# Fitting a minibinder to the surface of RuvA

A tyrosine stands out from a helix at one end of this binding site, offering a broad aromatic ring for a partner to lean against. It belongs to RuvA, the Holliday junction branch migration protein, here from Bacillota.

Target sequence: MYEYIIGKVTFVSPYYIVVETNGIGYQISVDNPYRYSGKMDTDIKLYLHQVVREDAQLLFGFGSLEEKQLFLKLISVSGIGPKSGLAIMASVADHGGLINAIEGEDVTYLTKFPGVGKKTAQQMILDLKGKLGELESSEAAGAG

Starting minibinder, 76 residues: GEEKLKELKKLAKELGLEEQLKGYYERFIEMFEEALEESDDDDDDDEEEQIEFFFEAMVDKMLEFAKAEKEKRNNQ

Predicted structure:
Amino acid sequence: MYEYIIGKVTFVSPYYIVVETNGIGYQISVDNPYRYSGKMDTDIKLYLHQVVREDAQLLFGFGSLEEKQLFLKLISVSGIGPKSGLAIMASVADHGGLINAIEGEDVTYLTKFPGVGKKTAQQMILDLKGKLGELESSEAAGAG
Amino acid sequence: GEEKLKELKKLAKELGLEEQLKGYYERFIEMFEEALEESDDDDDDDEEEQIEFFFEAMVDKMLEFAKAEKEKRNNQ
């Protein structure tokens, strides 16, 4: 199980990026590939979540531990798989708004996400409310 | 919406990013479809509103990228 990767960005596309370390290029799905276009040939750190199926092995990448942990909490909810979780994270400008909607029980806002109907939105609140405190940052006036 | 899309298309043409942004647009649509395929929650679902919300977020991110690229080129 991979926790993170530190390596050079060697390829960026709409579908995935490649991070190379120790002679191996890892194909990684991210919510927003264009944010890596300016980082070609530079070293980055991505936090990873691996999904293993009989016919596929997928790596999902996140720029911070908080982003990865939010993703893991989202996909822990019945009705939200890894692709749905990635789409939800791609749908927001900042993840604090998503956290606030869950803590505030804002079903109307949560149902705007792809594939999230009323049942799934209510399940998100039941499963996650009160459990996102460690992911909330201090004021955004600096680096965390 | 419509004004941001017009601005994005104009800026993409100005900067030569049309092919790159078309690829990102196609991927965002695929992400939306993948999320629907994973979902079992079809009741009370307003797909039109979800599509509009997702599309608006997509255009915002593309526009942010295009504006940053223009500013980068202006500083060279």

All structures and binding effects described here are computed, and none is measured.

The binder presents its second and third helices and the loop between them. Its Tyr24 and Phe65 meet that tyrosine, target Tyr34. Binder Glu38 hydrogen-bonds to the backbone of target Gly81, Lys83 and Ser84, while binder Asp41 and Gln50 engage the target backbone between Thr111 and Thr120. Each variant is compared with its parent, the best design up to that point.

## The rim around target Tyr34

Glutamine 20 to asparagine, glutamate 34 to tyrosine and phenylalanine 54 to tyrosine together give a poorer predicted binder. Asn20 reaches target Tyr34, and the ring at 54 keeps its neighbours, but binder position 34 loses its salt bridge to target Lys83. That loss, or a hydroxyl in the largely nonpolar surroundings of position 54, may be responsible.

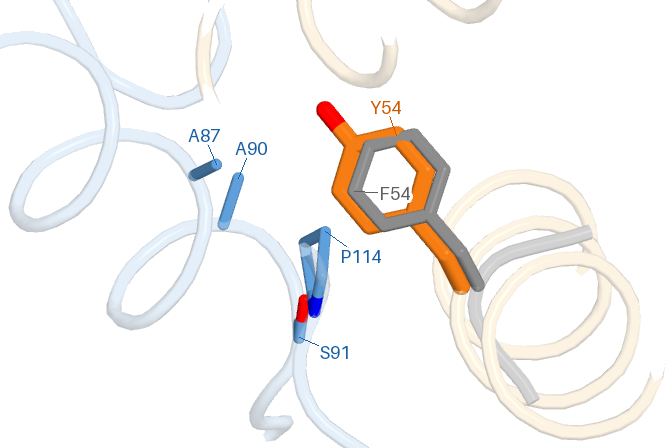
Phenylalanine 54 to tyrosine, with the old side chain gray, the new one orange, and target Ala87, Ala90, Ser91 and Pro114 blue. Here and below, any dashes link polar atoms that lie close in one sampled model; some don't hold up in repeat predictions, and the text doesn't count them.

With tyrosine 24 to glutamate, leucine 36 to alanine and lysine 61 to glutamate, predicted affinity decreases. Glu24 retains target Tyr34 but gives up Pro14, Pro33 and Ser37. Glu61 lacks the lysine's hydrogen bond to the backbone of target Ala90, and Ala36 falls out of reach. The cost cannot be assigned to any one substitution.

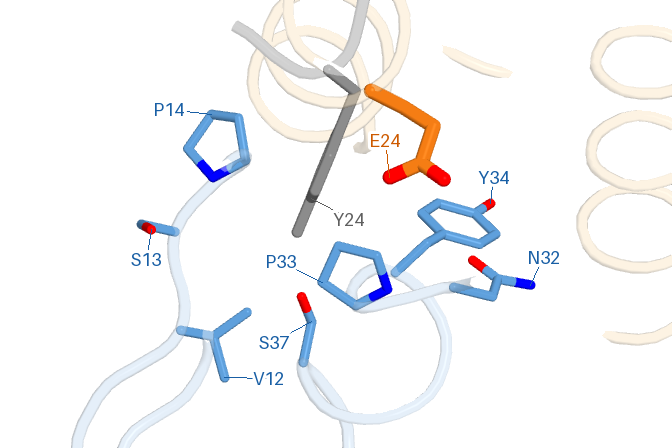
Tyrosine 24 to glutamate, beside target Pro14, Pro33, Tyr34 and Ser37.

Combining aspartate 43 to asparagine, glutamate 64 to tyrosine and phenylalanine 65 to isoleucine is predicted to be neutral. Asn43 bonds to the backbone of target Gly117, Ile65 touches target Arg35 as well as Tyr34, and Tyr64 finds no lasting partner. Extra contacts need not improve a design.

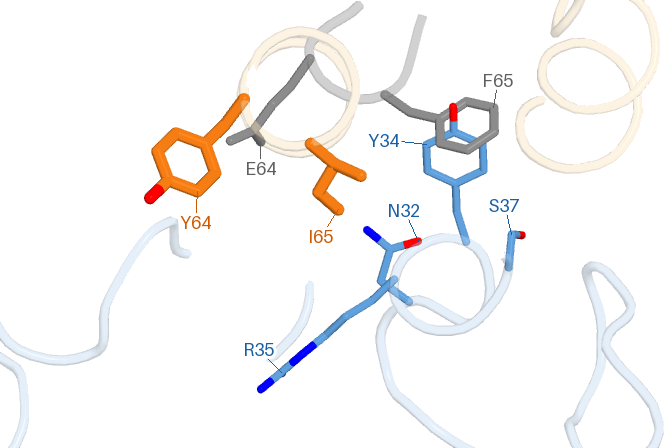
Phenylalanine 65 to isoleucine and glutamate 64 to tyrosine, with target Tyr34 and Arg35.

Phenylalanine 65 to leucine scores level with the parent. Leucine still rests against target Tyr34, suggesting that a nonpolar side chain can serve here without a ring.

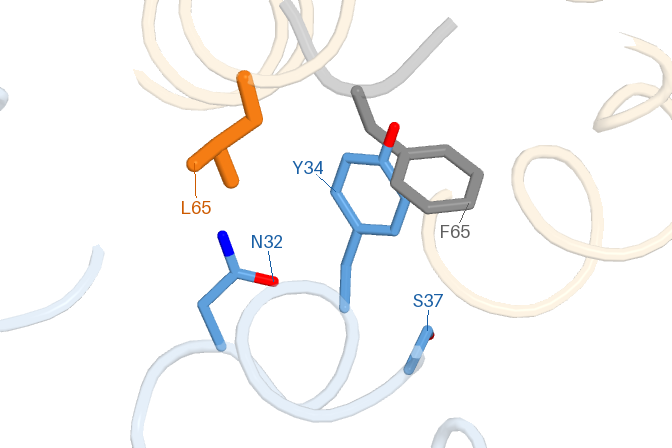
Phenylalanine 65 to leucine, near target Asn32, Tyr34 and Ser37.

Tyrosine 24 to tryptophan leaves predicted affinity about the same. The larger ring stays on target Tyr34 while losing Pro14, Pro33 and the hydrogen bond to Ser37, so those contacts appear replaceable.

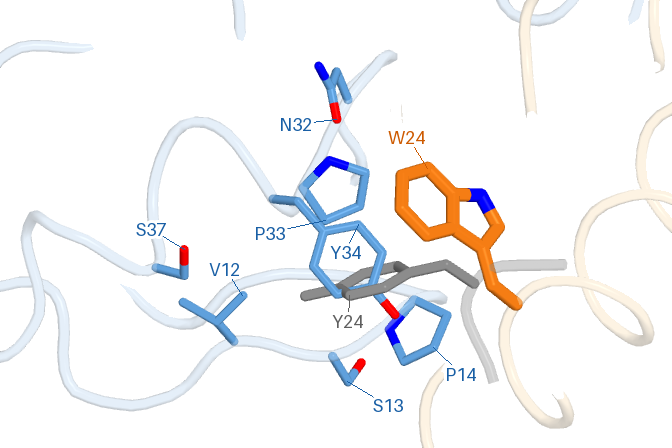
Tyrosine 24 to tryptophan, with target Pro14, Pro33, Tyr34 and Ser37.

## The face of the binder's second helix

Phenylalanine 32 to isoleucine is predicted to be harmless. Either side chain gives target Pro114 a nonpolar neighbour. Binder Asp41 loses hydrogen bonds to the target's Gly117 backbone and Thr120 side chain, at no evident cost.

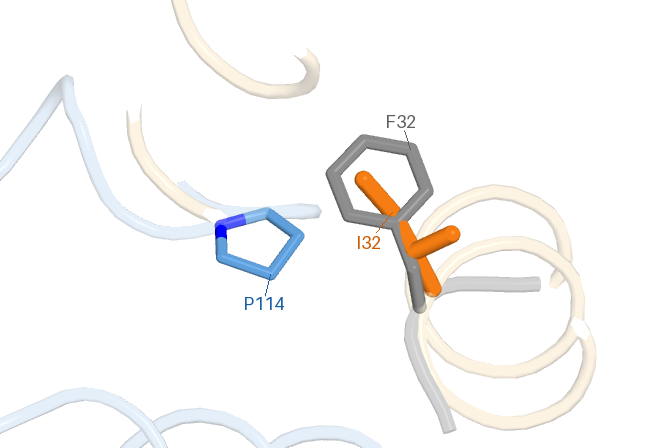
Phenylalanine 32 to isoleucine, next to target Pro114.

Changing arginine 27 to glycine increases predicted affinity. The arginine lies against target Pro14 and Tyr15, which glycine only grazes. Elsewhere, binder Phe28, Met31 and Lys61 settle against target Tyr34, Asp31 and Ala90, respectively. Glycine usually destabilizes a helix, but removing a long side chain may let its neighbours seat better. This variant becomes the parent.

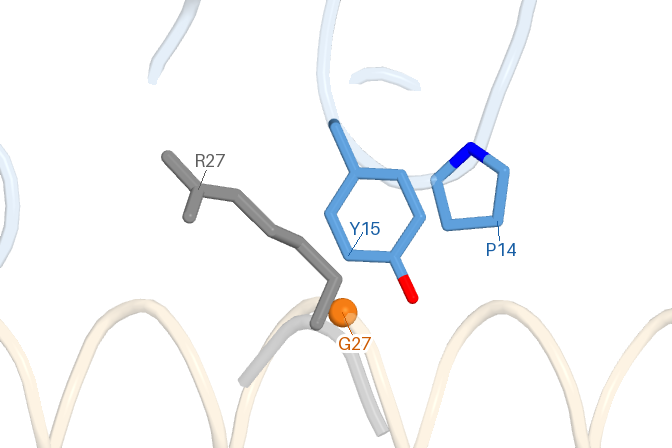
Arginine 27 to glycine, opposite target Pro14 and Tyr15.

On this parent, tyrosine 24 to phenylalanine is predicted to be neutral. The ring remains on target Tyr34, while the Pro14 contact and the hydroxyl's bond to Ser37 disappear. The hydroxyl seems to contribute little.

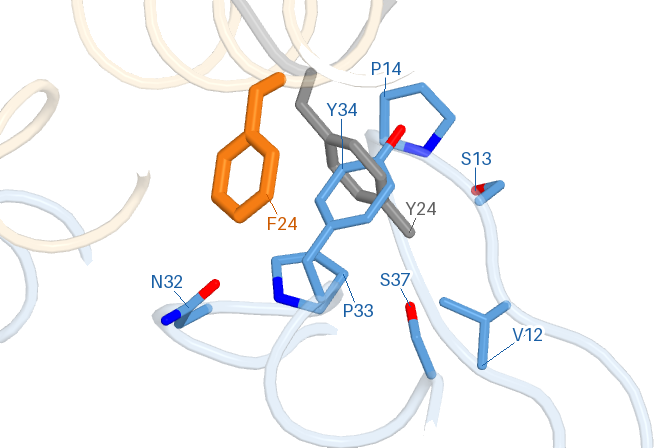
Tyrosine 24 to phenylalanine, among target Pro14, Asn32, Tyr34 and Ser37.

Phenylalanine 28 to lysine scores below the parent. Lysine exchanges the contact with target Tyr34 for a hydrogen bond to the Asp31 backbone, and binder Lys61 no longer nestles against target Ala90. A new hydrogen bond may not repay the cost of putting a charge where a nonpolar ring fits.

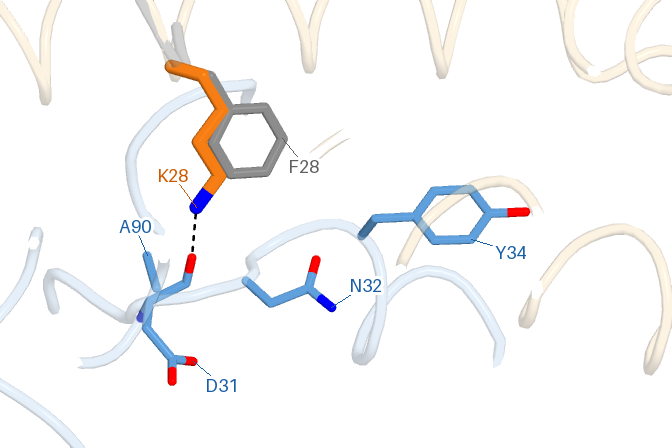
Phenylalanine 28 to lysine, with target Asp31, Asn32, Tyr34 and Ala90.

## The target loops around Asp31 and Pro114

Predicted affinity decreases sharply with phenylalanine 28 to aspartate, aspartate 44 to glutamate and glutamine 50 to glutamate.

Neither Asp28 nor Glu44 holds a steady target contact. Glu50 keeps the bond to the backbone of target Gly115 but loses those to Thr111, Phe113 and Val116. An amide can donate hydrogen bonds to backbone carbonyls and a carboxylate cannot, which may explain part of the drop, although the missing ring at 28 could matter too.

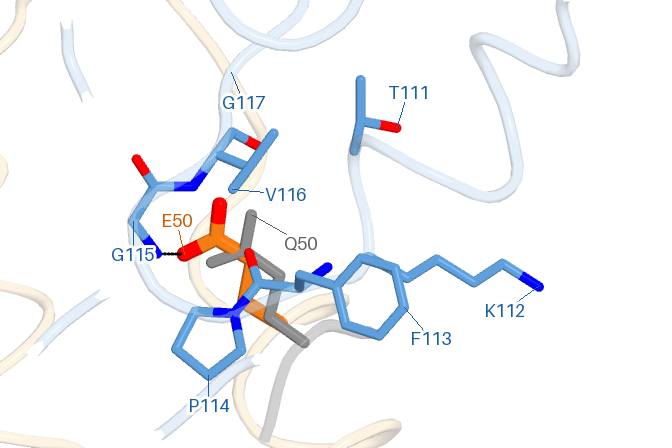
Glutamine 50 to glutamate, along the target stretch from Thr111 to Gly117.

Leucine 36 to valine has little effect on predicted affinity. Both side chains merely brush target Pro114 and Gly115, as suits a peripheral position.

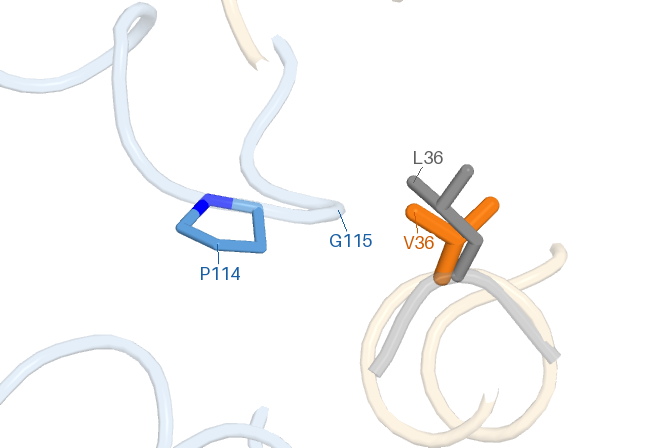
Leucine 36 to valine, near target Pro114 and Gly115.

A variant carrying phenylalanine 28 to arginine, aspartate 42 to asparagine and aspartate 46 to leucine scores on a par with the parent. Like lysine, Arg28 leaves target Tyr34 for the Asp31 backbone. Asn42 skims target Gly115 and Leu46 meets Thr111, where neither aspartate has a steady partner. Gains and losses may be cancelling.

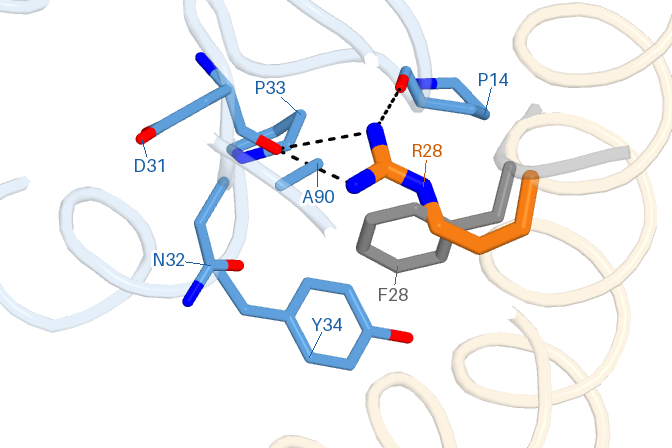
Phenylalanine 28 to arginine, with target Asp31, Asn32, Tyr34 and Ala90.

Glycine 1 to serine, aspartate 42 to asparagine and aspartate 46 to leucine are jointly predicted to be beneficial. Ser1 stays off the target, while Asn42 and Leu46 again reach target Gly115 and Thr111. Binder Asp41 gains hydrogen bonds to the backbone of target Gly117 and Lys119, though Gln50 loses its bond to Gly115.

Removing charges from this very acidic stretch and adding a nonpolar contact may help the loop settle. No substitution is isolated, but the comparison suggests that Arg28 masks a gain in the preceding variant. All three join Gly27 in the new parent.

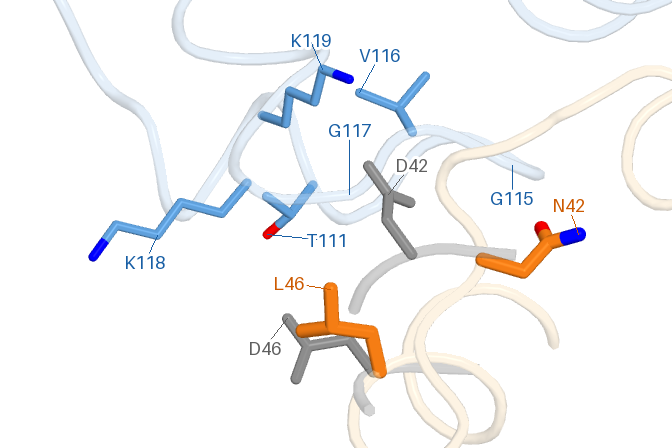
Aspartate 46 to leucine and aspartate 42 to asparagine, beside target Thr111 and Gly115 to Lys119.

## The patches at target Tyr34 and Lys83

In this background, tyrosine 24 to phenylalanine is again predicted to be harmless. The ring keeps target Tyr34 and releases Pro14 and Ser37. Binder Phe28 also parts from target Tyr34, so that particular contact is unlikely to be the whole value of Phe28.

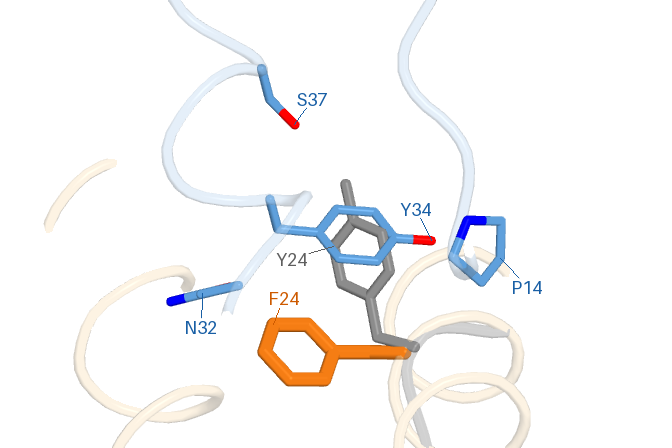
Tyrosine 24 to phenylalanine, with target Pro14, Asn32, Tyr34 and Ser37.

Glutamine 20 to lysine yields a comparable predicted binder. Glutamine only skims target Ser37, whereas lysine lies against Tyr34. In exchange, binder Phe28 loses target Tyr34 and binder Tyr24 loses its bond to Ser37, which looks like an even trade.

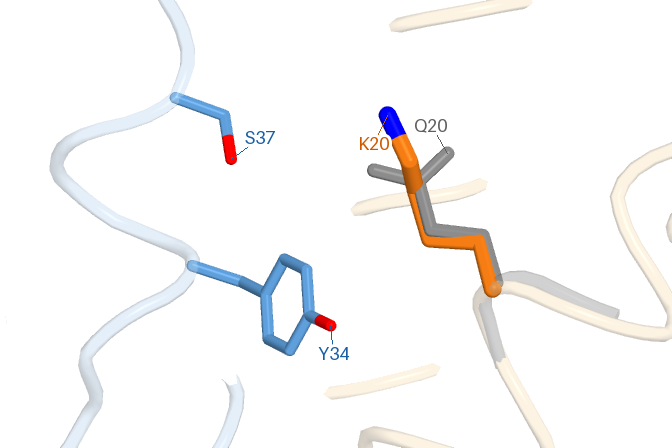
Glutamine 20 to lysine, next to target Tyr34 and Ser37.

Together, phenylalanine 28 to tyrosine, glutamate 38 to aspartate and phenylalanine 65 to tyrosine are predicted to be deleterious. Tyr28 swaps target Tyr34 for a hydrogen bond to Asn32, and Tyr65 loses touch with target Ser37. Asp38 preserves the glutamate's hydrogen bonds, but binder Met31 and Ala35 lose close contact with target Leu86 and Ser84. The shorter acid may shift the helix, or the added hydroxyls may be at fault.

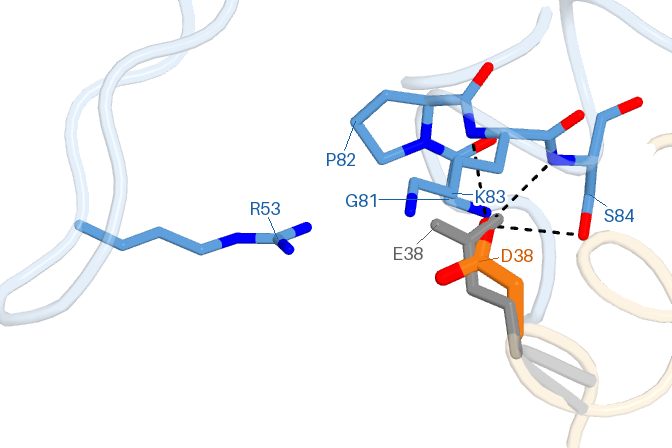
Glutamate 38 to aspartate, with target Arg53 and Gly81 to Ser84.

Tyrosine 24 to proline scores far below the parent. Proline touches only target Tyr34, but so does the tolerated phenylalanine, so contacts do not explain the drop. More likely, proline disrupts the second helix because it lacks a backbone amide hydrogen.

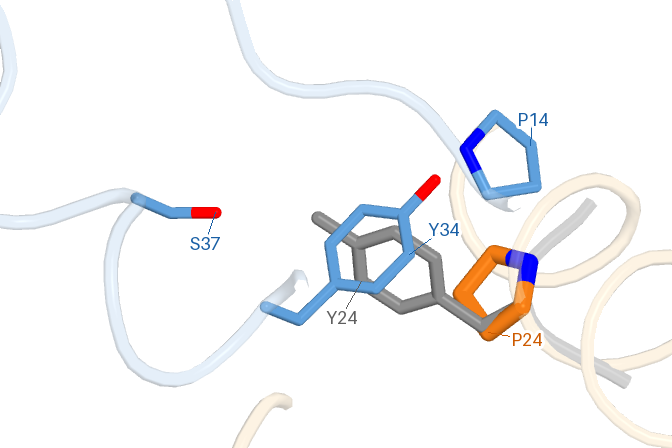
Tyrosine 24 to proline, beside target Pro14, Tyr34 and Ser37.

Glutamate 38 to glutamine is predicted to be harmful. The amide still bonds to the backbone of target Lys83 and Ser84, but no longer to the Gly81 backbone or the Ser84 side chain. These residues sit at the start of a target helix, where exposed backbone NH groups probably favor a negative charge.

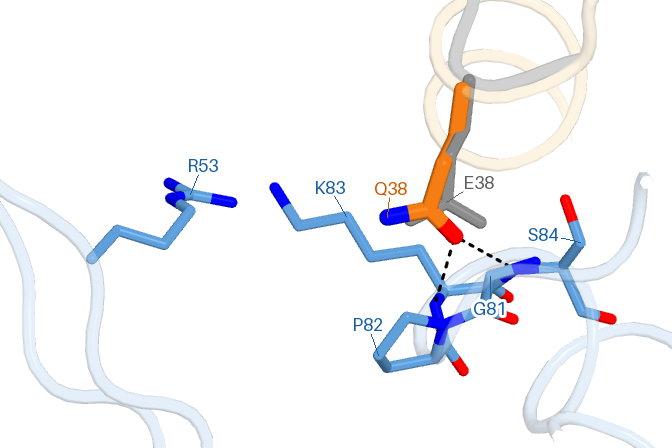
Glutamate 38 to glutamine, with target Arg53, Gly81, Lys83 and Ser84.

Glutamine 20 to lysine, tyrosine 24 to phenylalanine and lysine 61 to aspartate leave predicted affinity essentially unchanged. Lys20 and Phe24 both lie against target Tyr34, with Phe24 adding a hydrogen bond through its backbone. Asp61 only brushes target Asn32 and Ala90, so the lysine's closer hold appears dispensable in this combination.

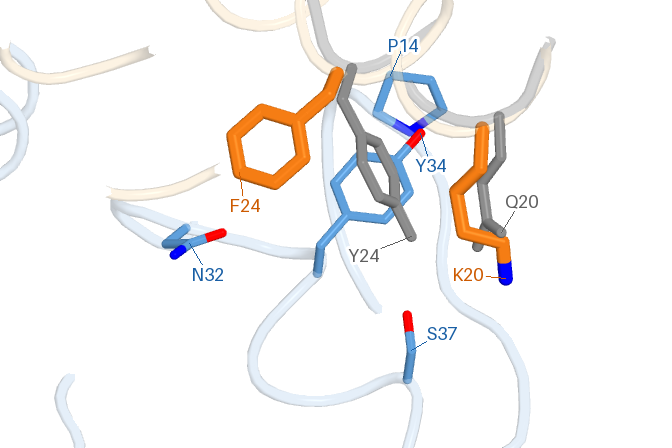
Tyrosine 24 to phenylalanine and glutamine 20 to lysine, near target Pro14, Tyr34 and Ser37.

## The whole interface

The best design carries glycine 1 to serine, arginine 27 to glycine, aspartate 42 to asparagine and aspartate 46 to leucine. It is a far better predicted binder than the starting design, and its interface is modelled with confidence.

Final sequence: SEEKLKELKKLAKELGLEEQLKGYYEGFIEMFEEALEESDDNDDDLEEEQIEFFFEAMVDKMLEFAKAEKEKRNNQ

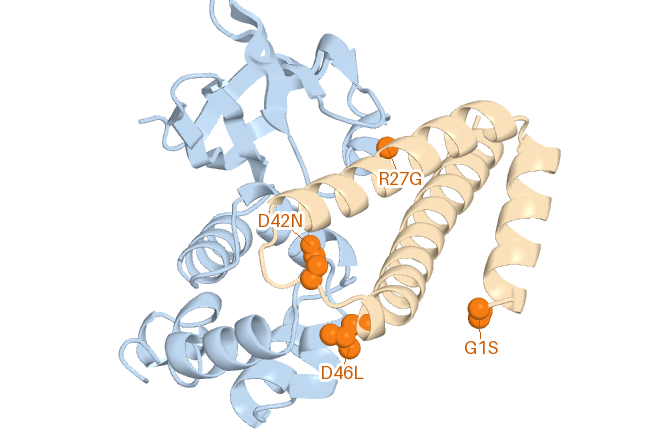
The final complex, with the target pale blue, the binder pale orange and the side chains that differ from the start as orange spheres.

Around target Tyr34, the predictions favor aromatic and nonpolar binder side chains: a ring at 24, phenylalanine at 28, and phenylalanine, leucine or isoleucine at 65. Opposite target Pro14 and Tyr15, they prefer glycine to arginine at binder position 27. Binder Met31, Phe53 and Phe54 cover the middle of the site, although no variant tests them singly.

The polar anchors mostly grip target backbone. The predictions favor glutamate at binder position 38, against the start of the helix bearing target Lys83. The best design also keeps Asp41 and Gln50 along target Thr111 to Thr120, with uncharged Asn42 and nonpolar Leu46 nearby, which are favored as part of a set.

The clearest things to avoid are proline at 24, lysine at 28 and loss of the charge at 38. Combined variants also warn, less directly, against other charges at 28, acids at 24 and 50, and giving up the salt bridge from binder Glu34 to target Lys83.